# A minibinder against a Corynebacterium SCP domain-containing protein

Target sequence: MWKITRKIAAITLPFALALSVIPNANAFSALSSNFTNSSPATNTNPTNNNASSVELEVLDLINKHRAAHGVAPAQIRTDLMENSKRWSQTMSREDNFRHSGQNVAENIFWASNSVGAEKTFTSWKNSPGHNRNMLNGNYSVMGIGIVYGANGSTWATLQLLP

Starting binder: MSLEDVMTKNVKKASARIEKRGEETFAIAVAEFKDGSVVEVERDKKTGKIYEFGLGAPLIKLRGENKFRKSEEHEEVKERLEEVVKEM

This is the structural model for those sequences.
């Protein structure tokens, strides 16, 4: 069971050591810049009042990607936003990288550090199965939740439905 | 450690590359598993800092049980990818 190994392998050792030496200006500066590229002047979409700027940026990248492939935009649906955020919070809290078990199409992403929308999106785009989920024209709605753990990690969940 | 040592039982393919990001240079190693899950390790060549990334198996079914869980093999492969990037 993955939960049995989660404490031993990844999060405890590399993260603790990395936190002691992490403030490497180049890596953190680049990640911080990615977060701020959404601009403080960008307003949230009214249908996503609690969505973060990084979450909205990933959704925008997905819909631009869909448009580039002749696929209709997926509409942002509040329940998928809420479910995806809750699931990312659960994975972060439990330190357990797994699918939600909900009856949805789903991509998940983890990083040992804080990353922005571009890294999250391009990681899925560069993976054929994850990219197919984003470009599937039968999915008409989507939502995303991105959570940053206390250790600086990133947890993302994208859900899509017809 | 070579990229061939990353090809454990459920690894479908592995790759490694050098990537310049402005003034920074990263050594990157990636393993894709047969279920479509991915493990990636990046090393900043100037600082030696290691960054780790994972993708779960893509879930494209609207019905059925969720089968992806991060495994001991995923963790082992991550450690081998780390050794690969340390030598690049």

All structures and binding outcomes here are computed predictions, and none has been measured in an assay.

## The pairing strand and the loop beyond it

In what direction, if any, would G54Y move binding to the target?

Result: Upward, by prediction, so this mutant becomes the current lead. Binder G54, in the fourth strand, offers only a backbone hydrogen bond to target W110. Tyrosine keeps that bond and lays a ring against target F97 and W110, probably covering aromatic surface that glycine leaves bare. The pose shifts, and binder F68 and K70 gain backbone bonds to the target.

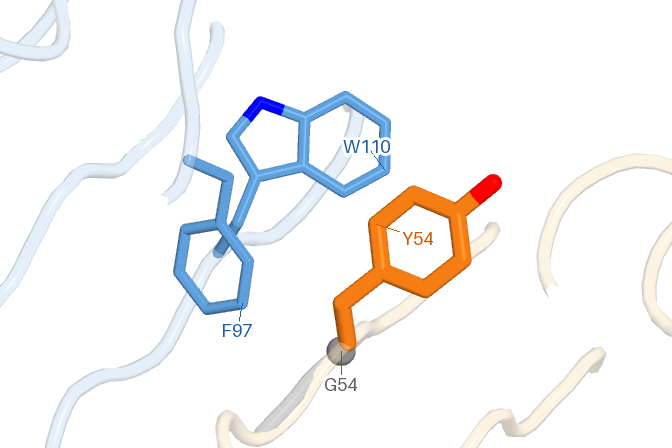
G54Y beside target F97 and W110, with the old binder laid onto the new pose, the old residue gray, the new orange and the target's blue. Each close-up shows one of several predicted models, with close polar atoms joined by dashes; only those that persist from model to model count as bonds in the text.

Should the combination E40D, F53D, P58Q and M88Q be avoided?

Result: Yes, predicted binding drops sharply, and the mutant cannot be placed reliably. In the current lead, E40 forms a salt bridge with target K119, F53 rests against target F109, A111 and K119, and P58 meets target G129 and H130. Putting a charge into F53's largely nonpolar site is a plausible cause, though no mutation is isolated.

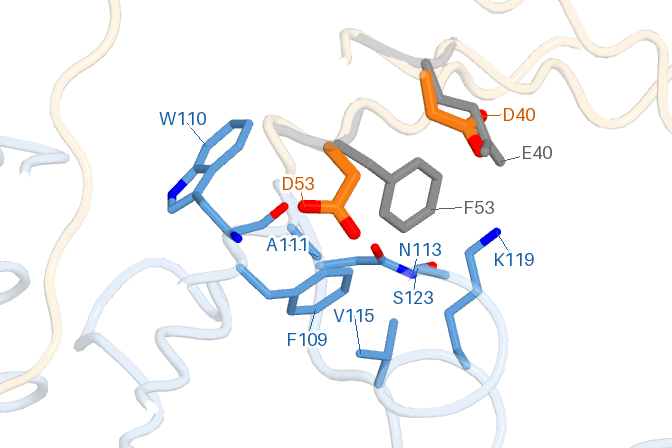
F53D and E40D laid onto the earlier pose, near target F109, A111 and K119.

Do K20E and L55F make this binder stickier?

Result: No, it is predicted to be about equally sticky, and neither is kept. At strand position 55, phenylalanine retains leucine's contacts with target F109, S123 and H130 but trades W124 for S127, suggesting room for either hydrophobic shape. Binder position 20 makes no lasting contact.

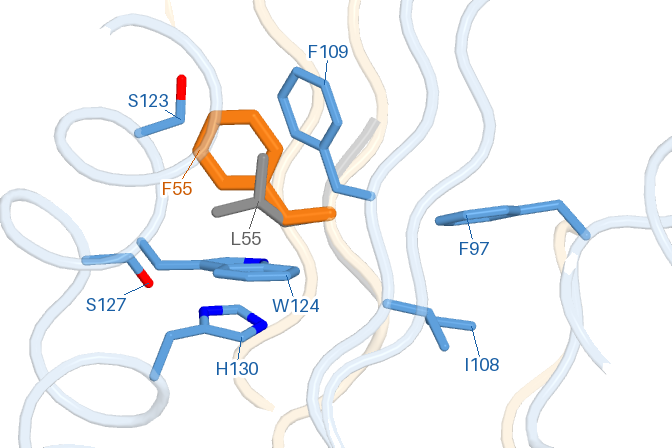
L55F among target F109, S123, W124, S127 and H130.

If we swap in L59V and F68Y, does the binder hold on any differently?

Result: Not really, in the prediction, so the current lead stays. Valine at loop position 59 preserves the packing and the bonds to target E106 and N133, which use the binder's backbone. Binder Y68 still lies against target F97, H99 and I108, but lacks the backbone bond to H99.

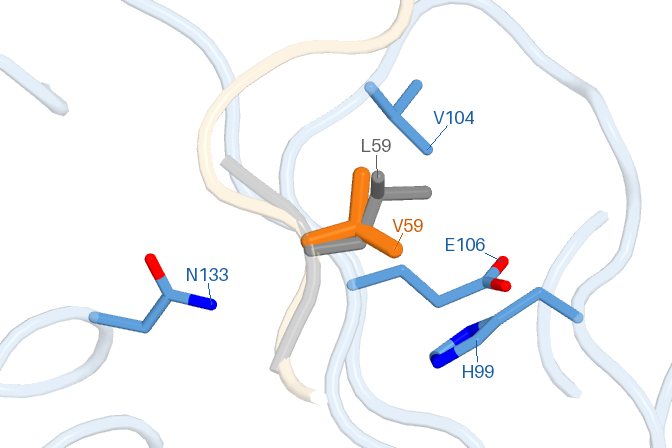
L59V near target H99, V104, E106 and N133.

Which way, if any, would M1K, L3I, R17F and K61F move binding?

Result: Predicted binding stays put, and none is adopted. Only loop position 61 engages the target. Lysine there touches target N103, L161 and P162, while phenylalanine also reaches V104, A105 and Y139. A broader footprint does not guarantee a better design.

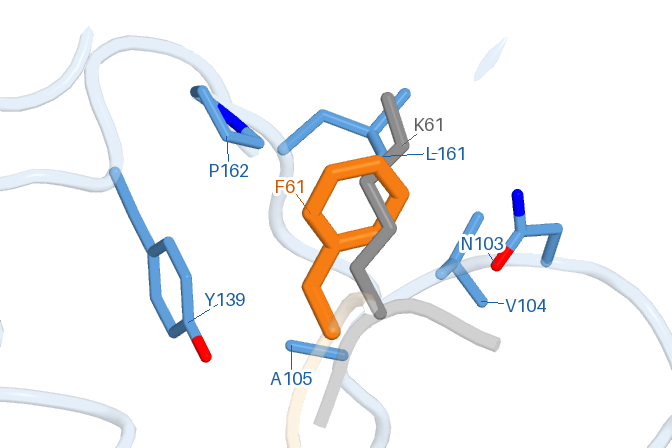
K61F beside target N103, V104, A105, Y139, L161 and P162.

Should E52Y with L62S be avoided?

Result: No, the pair boosts predicted binding and joins the current lead. Binder E52 lies against target W110 and hydrogen-bonds to S112. Tyrosine keeps these interactions and also packs against S112, and its ring may suit the neighboring tryptophan better than a carboxylate does. Binder position 62 only grazes target N103 before and after, although serine's contribution cannot be separated.

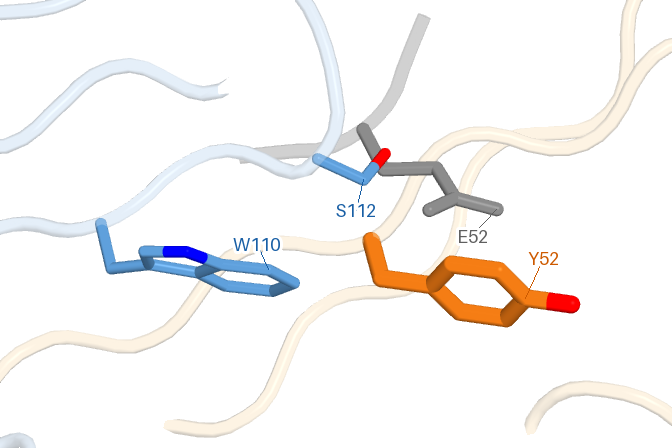
E52Y beside target W110 and S112.

## Around target K119 and the interface edges

Do E42Q and K61V make the binder stickier?

Result: No, it is modelled as less sticky, and both are dropped. Neutral glutamine gives up binder E42's salt bridge with target K119. The short valine loses K61's hydrogen bonds to target N103 and Y139 and its reach to L161 and P162. Either loss could matter.

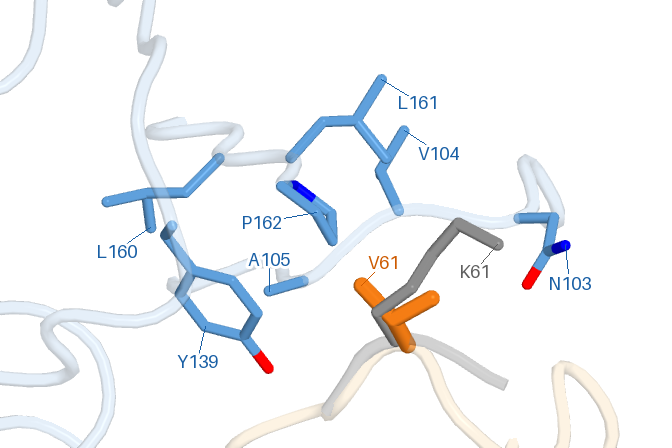
K61V near target N103, V104, Y139, L161 and P162.

With D5K, R21K, Y51D and Y54F swapped in, does the binder hold on differently?

Result: Not really; the computed hold is much the same, and the current lead stands. Binder F54 keeps the contacts with target F97 and W110, suggesting that tyrosine's hydroxyl is dispensable. Binder D51 adds a hydrogen bond to target N113, and position 21 no longer holds a positive charge near target K119, without net benefit.

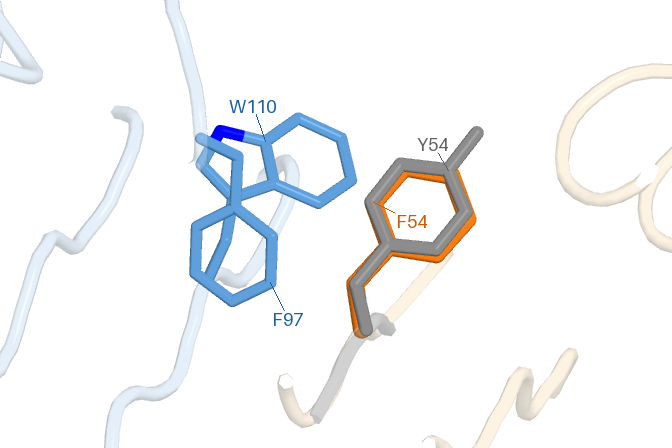
Y54F beside target F97 and W110.

In what direction, if any, would E19F and K20W move binding?

Result: In neither, by prediction, and they are not kept. Both lie in the binder's first strand and initially lack stable contacts. In a shifted pose, F19 meets target A16 and I22 while W20 stays unengaged, so the extra hydrophobic contact appears to add little.

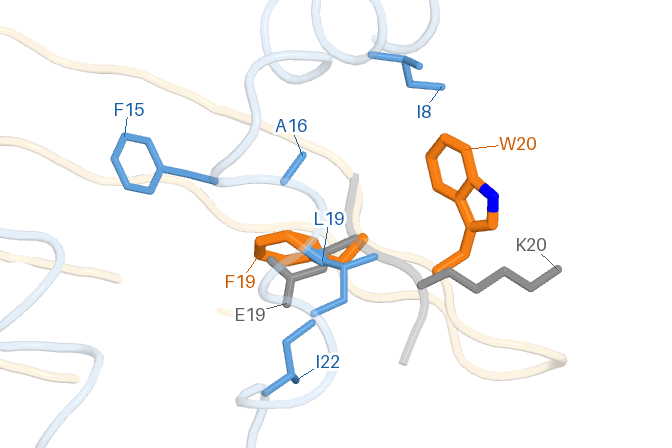
E19F and K20W with target F15, A16 and I22, the old binder laid onto the new pose.

Should the combination Y52E, Y54H, S62L and F68Y be avoided?

Result: Yes, predicted binding drops, and the mutant is set aside. Binder position 52 stops packing against target S112, and position 68 loses its backbone bond to target H99, while H54 still touches target F97 and W110. Undoing the favorable pair at 52 and 62 may explain the decline.

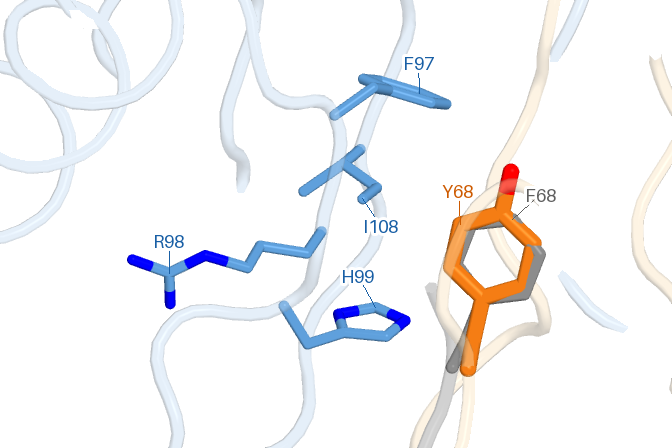
F68Y near target F97, H99 and I108, the old binder laid onto the new pose.

Does R21L make the binder stickier?

Result: No, its expected stickiness is about equal, so arginine stays. Binder R21 sits near target K119, another positive charge. Leucine removes that pairing and touches target R6 in a shifted pose, suggesting that any repulsion costs little.

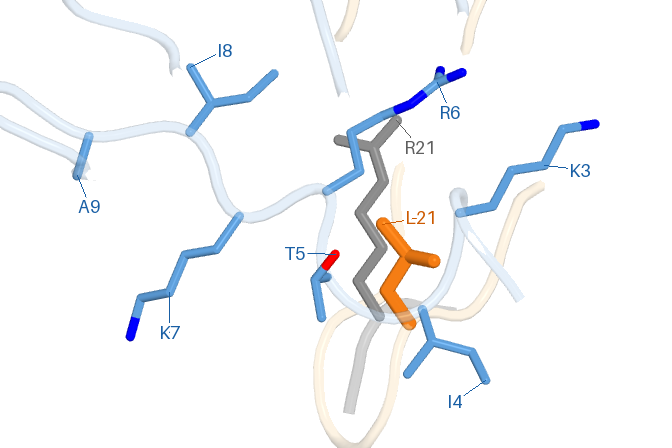
R21L near target T5, R6 and K7.

## The long loop and its surroundings

If we swap in F26G, Y52L, A57N and K61V, does the hold change?

Result: Yes, the predicted hold is far weaker, with no dependable pose, and the mutant is discarded. It removes binder Y52's ring from target W110, shortens K61, and enlarges A57, whose backbone bonds to target H99. Binder F26 has no regular target contact, but glycine could destabilize its strand. These possibilities cannot be separated.

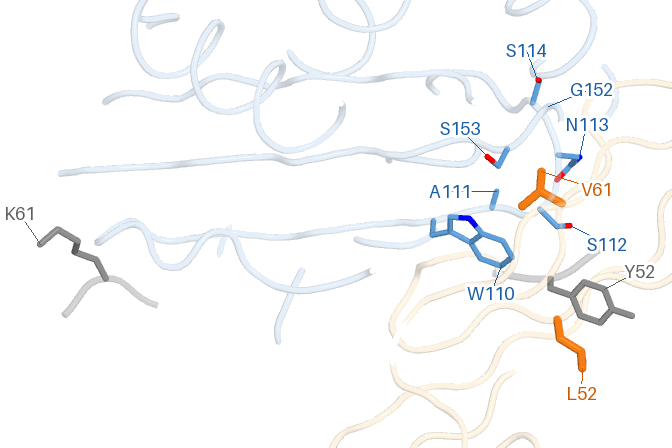
K61V and Y52L laid onto the earlier pose, with target W110, A111 and S112.

Which way, if any, would L55V, A57V, I60F and K61V move binding?

Result: Downward, in the prediction, so none is retained. The pose shifts, and binder V55 touches only target H130, losing F109, S123 and W124. Binder V61 loses target N103 and L161. Position 57 keeps its backbone bond and F60 meets target N133, so the shortened side chains at 55 and 61 are the likelier causes.

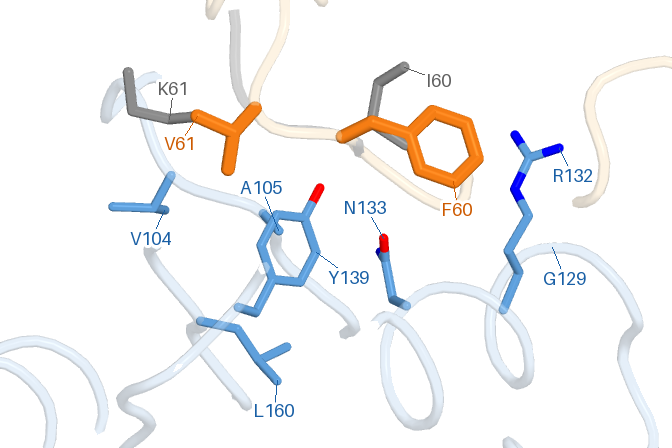
K61V and I60F near target V104, A105, N133 and Y139.

Should E24D be avoided?

Result: Not necessarily; it is computed to be neutral, and is not carried forward. Although the pose shifts, neither acidic side chain at this second-strand position settles against the target.

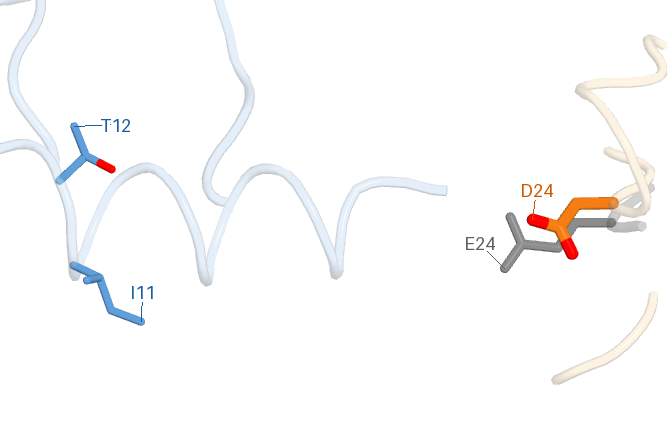
E24D with target I11 and T12.

Do G22W, E24S, Y54F and K61M make the binder stickier?

Result: No, it is modelled as about equally sticky, leaving the current lead unchanged. Binder positions 22 and 24 remain unengaged, and F54 again preserves the aromatic contacts. In a shifted pose, M61 lacks lysine's hydrogen bonds but still reaches target N103, L161 and P162. Reach may matter more than charge here.

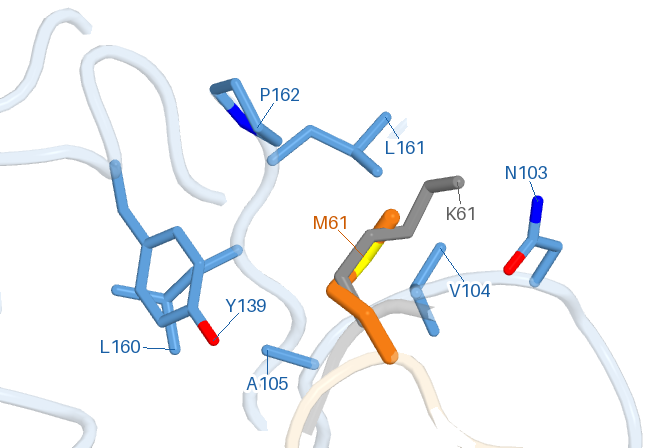
K61M near target N103, Y139, L161 and P162, the old binder laid onto the new pose.

With Y54H, I60K, G64P and F68Y swapped in, does the binder hold on differently?

Result: Yes, it is predicted to hold on better, and all four enter the current lead. The pose shifts, but the contacts do not explain the gain. Binder H54 stops packing against target W110, Y68 loses target I108 and the backbone bond to H99, and K60 approaches the like charge of target R132. Binder P64 makes no lasting contact, though it might stiffen the loop. Y54H and F68Y also appear in an earlier, poorer mutant, so context may matter.

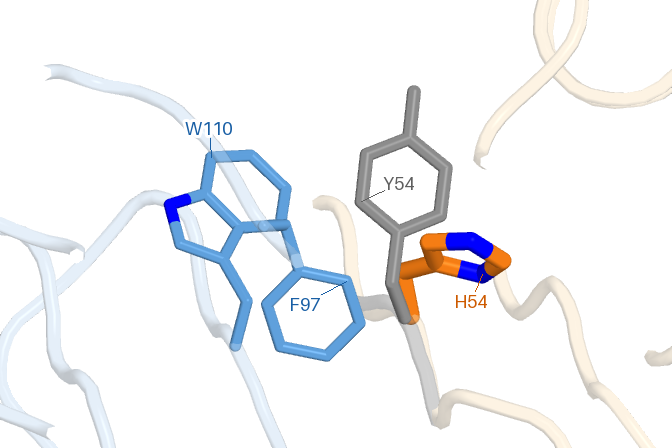
Y54H beside target F97 and W110.

In what direction, if any, would N66K move binding?

Result: Steeply downward, by prediction, so asparagine stays. Binder N66 nestles against target H99, whereas lysine finds no stable partner. This loop site probably suits a compact, neutral side chain better than a long, charged one.

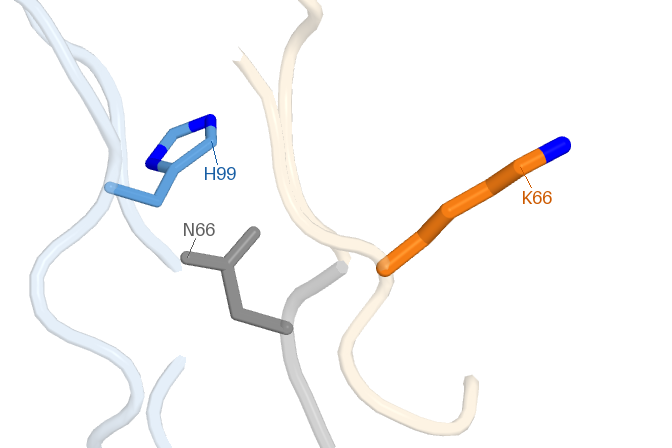
N66K with target H99.

Should L59V on its own be avoided?

Result: Not necessarily; its predicted effect is neutral, and leucine remains. Valine again preserves the backbone bonds to target E106 and N133. It adds packing against E106, while binder Y68 loses touch with target H99.

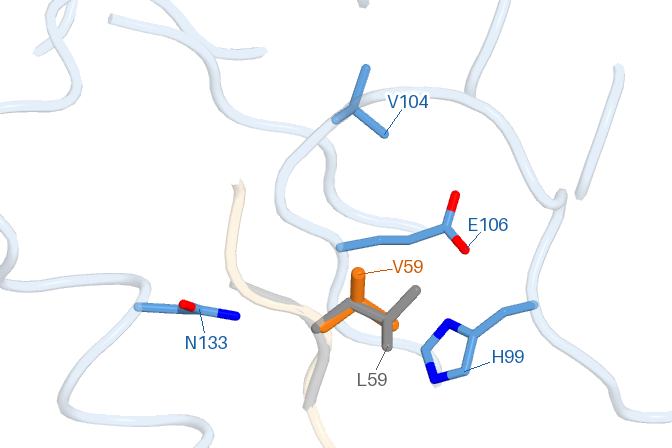
L59V among target H99, V104, E106 and N133.

## The whole interface

The best design carries E52Y, G54H, I60K, L62S, G64P and F68Y. It has a confidently modelled interface and is predicted to bind far better than the start.

Final binder: MSLEDVMTKNVKKASARIEKRGEETFAIAVAEFKDGSVVEVERDKKTGKIYYFHLGAPLKKSRPENKYRKSEEHEEVKERLEEVVKEM

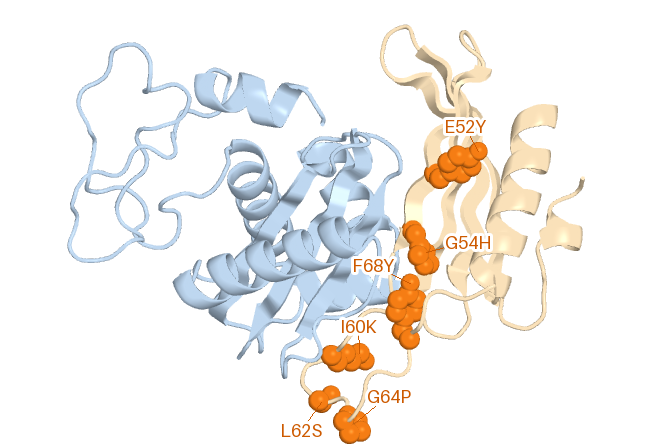
The final complex, with the target pale blue, the binder pale orange and side chains that differ from the start as orange spheres.

The predictions favor a binder whose backbone pairs with target S112, W110, I108 and E106 through positions 52, 54, 56 and 59. Along that stretch, they favor a ring over glycine at 54 and, judging from combined mutations, tyrosine at 52, phenylalanine at 53, and leucine or phenylalanine at 55. Leucine and valine both serve at 59.

Farther along the binder's loop, the better designs keep N66 against target H99, an aromatic residue at 68 against target F97, and a side chain at 61 long enough to reach target N103 and L161. They also retain E40 and E42 opposite target K119.

The clearest mutation to avoid is N66K. Aspartate at binder position 53, valine at 55 or 61, and loss of the charge at 42 also accompany weaker predicted binding, though always alongside other mutations.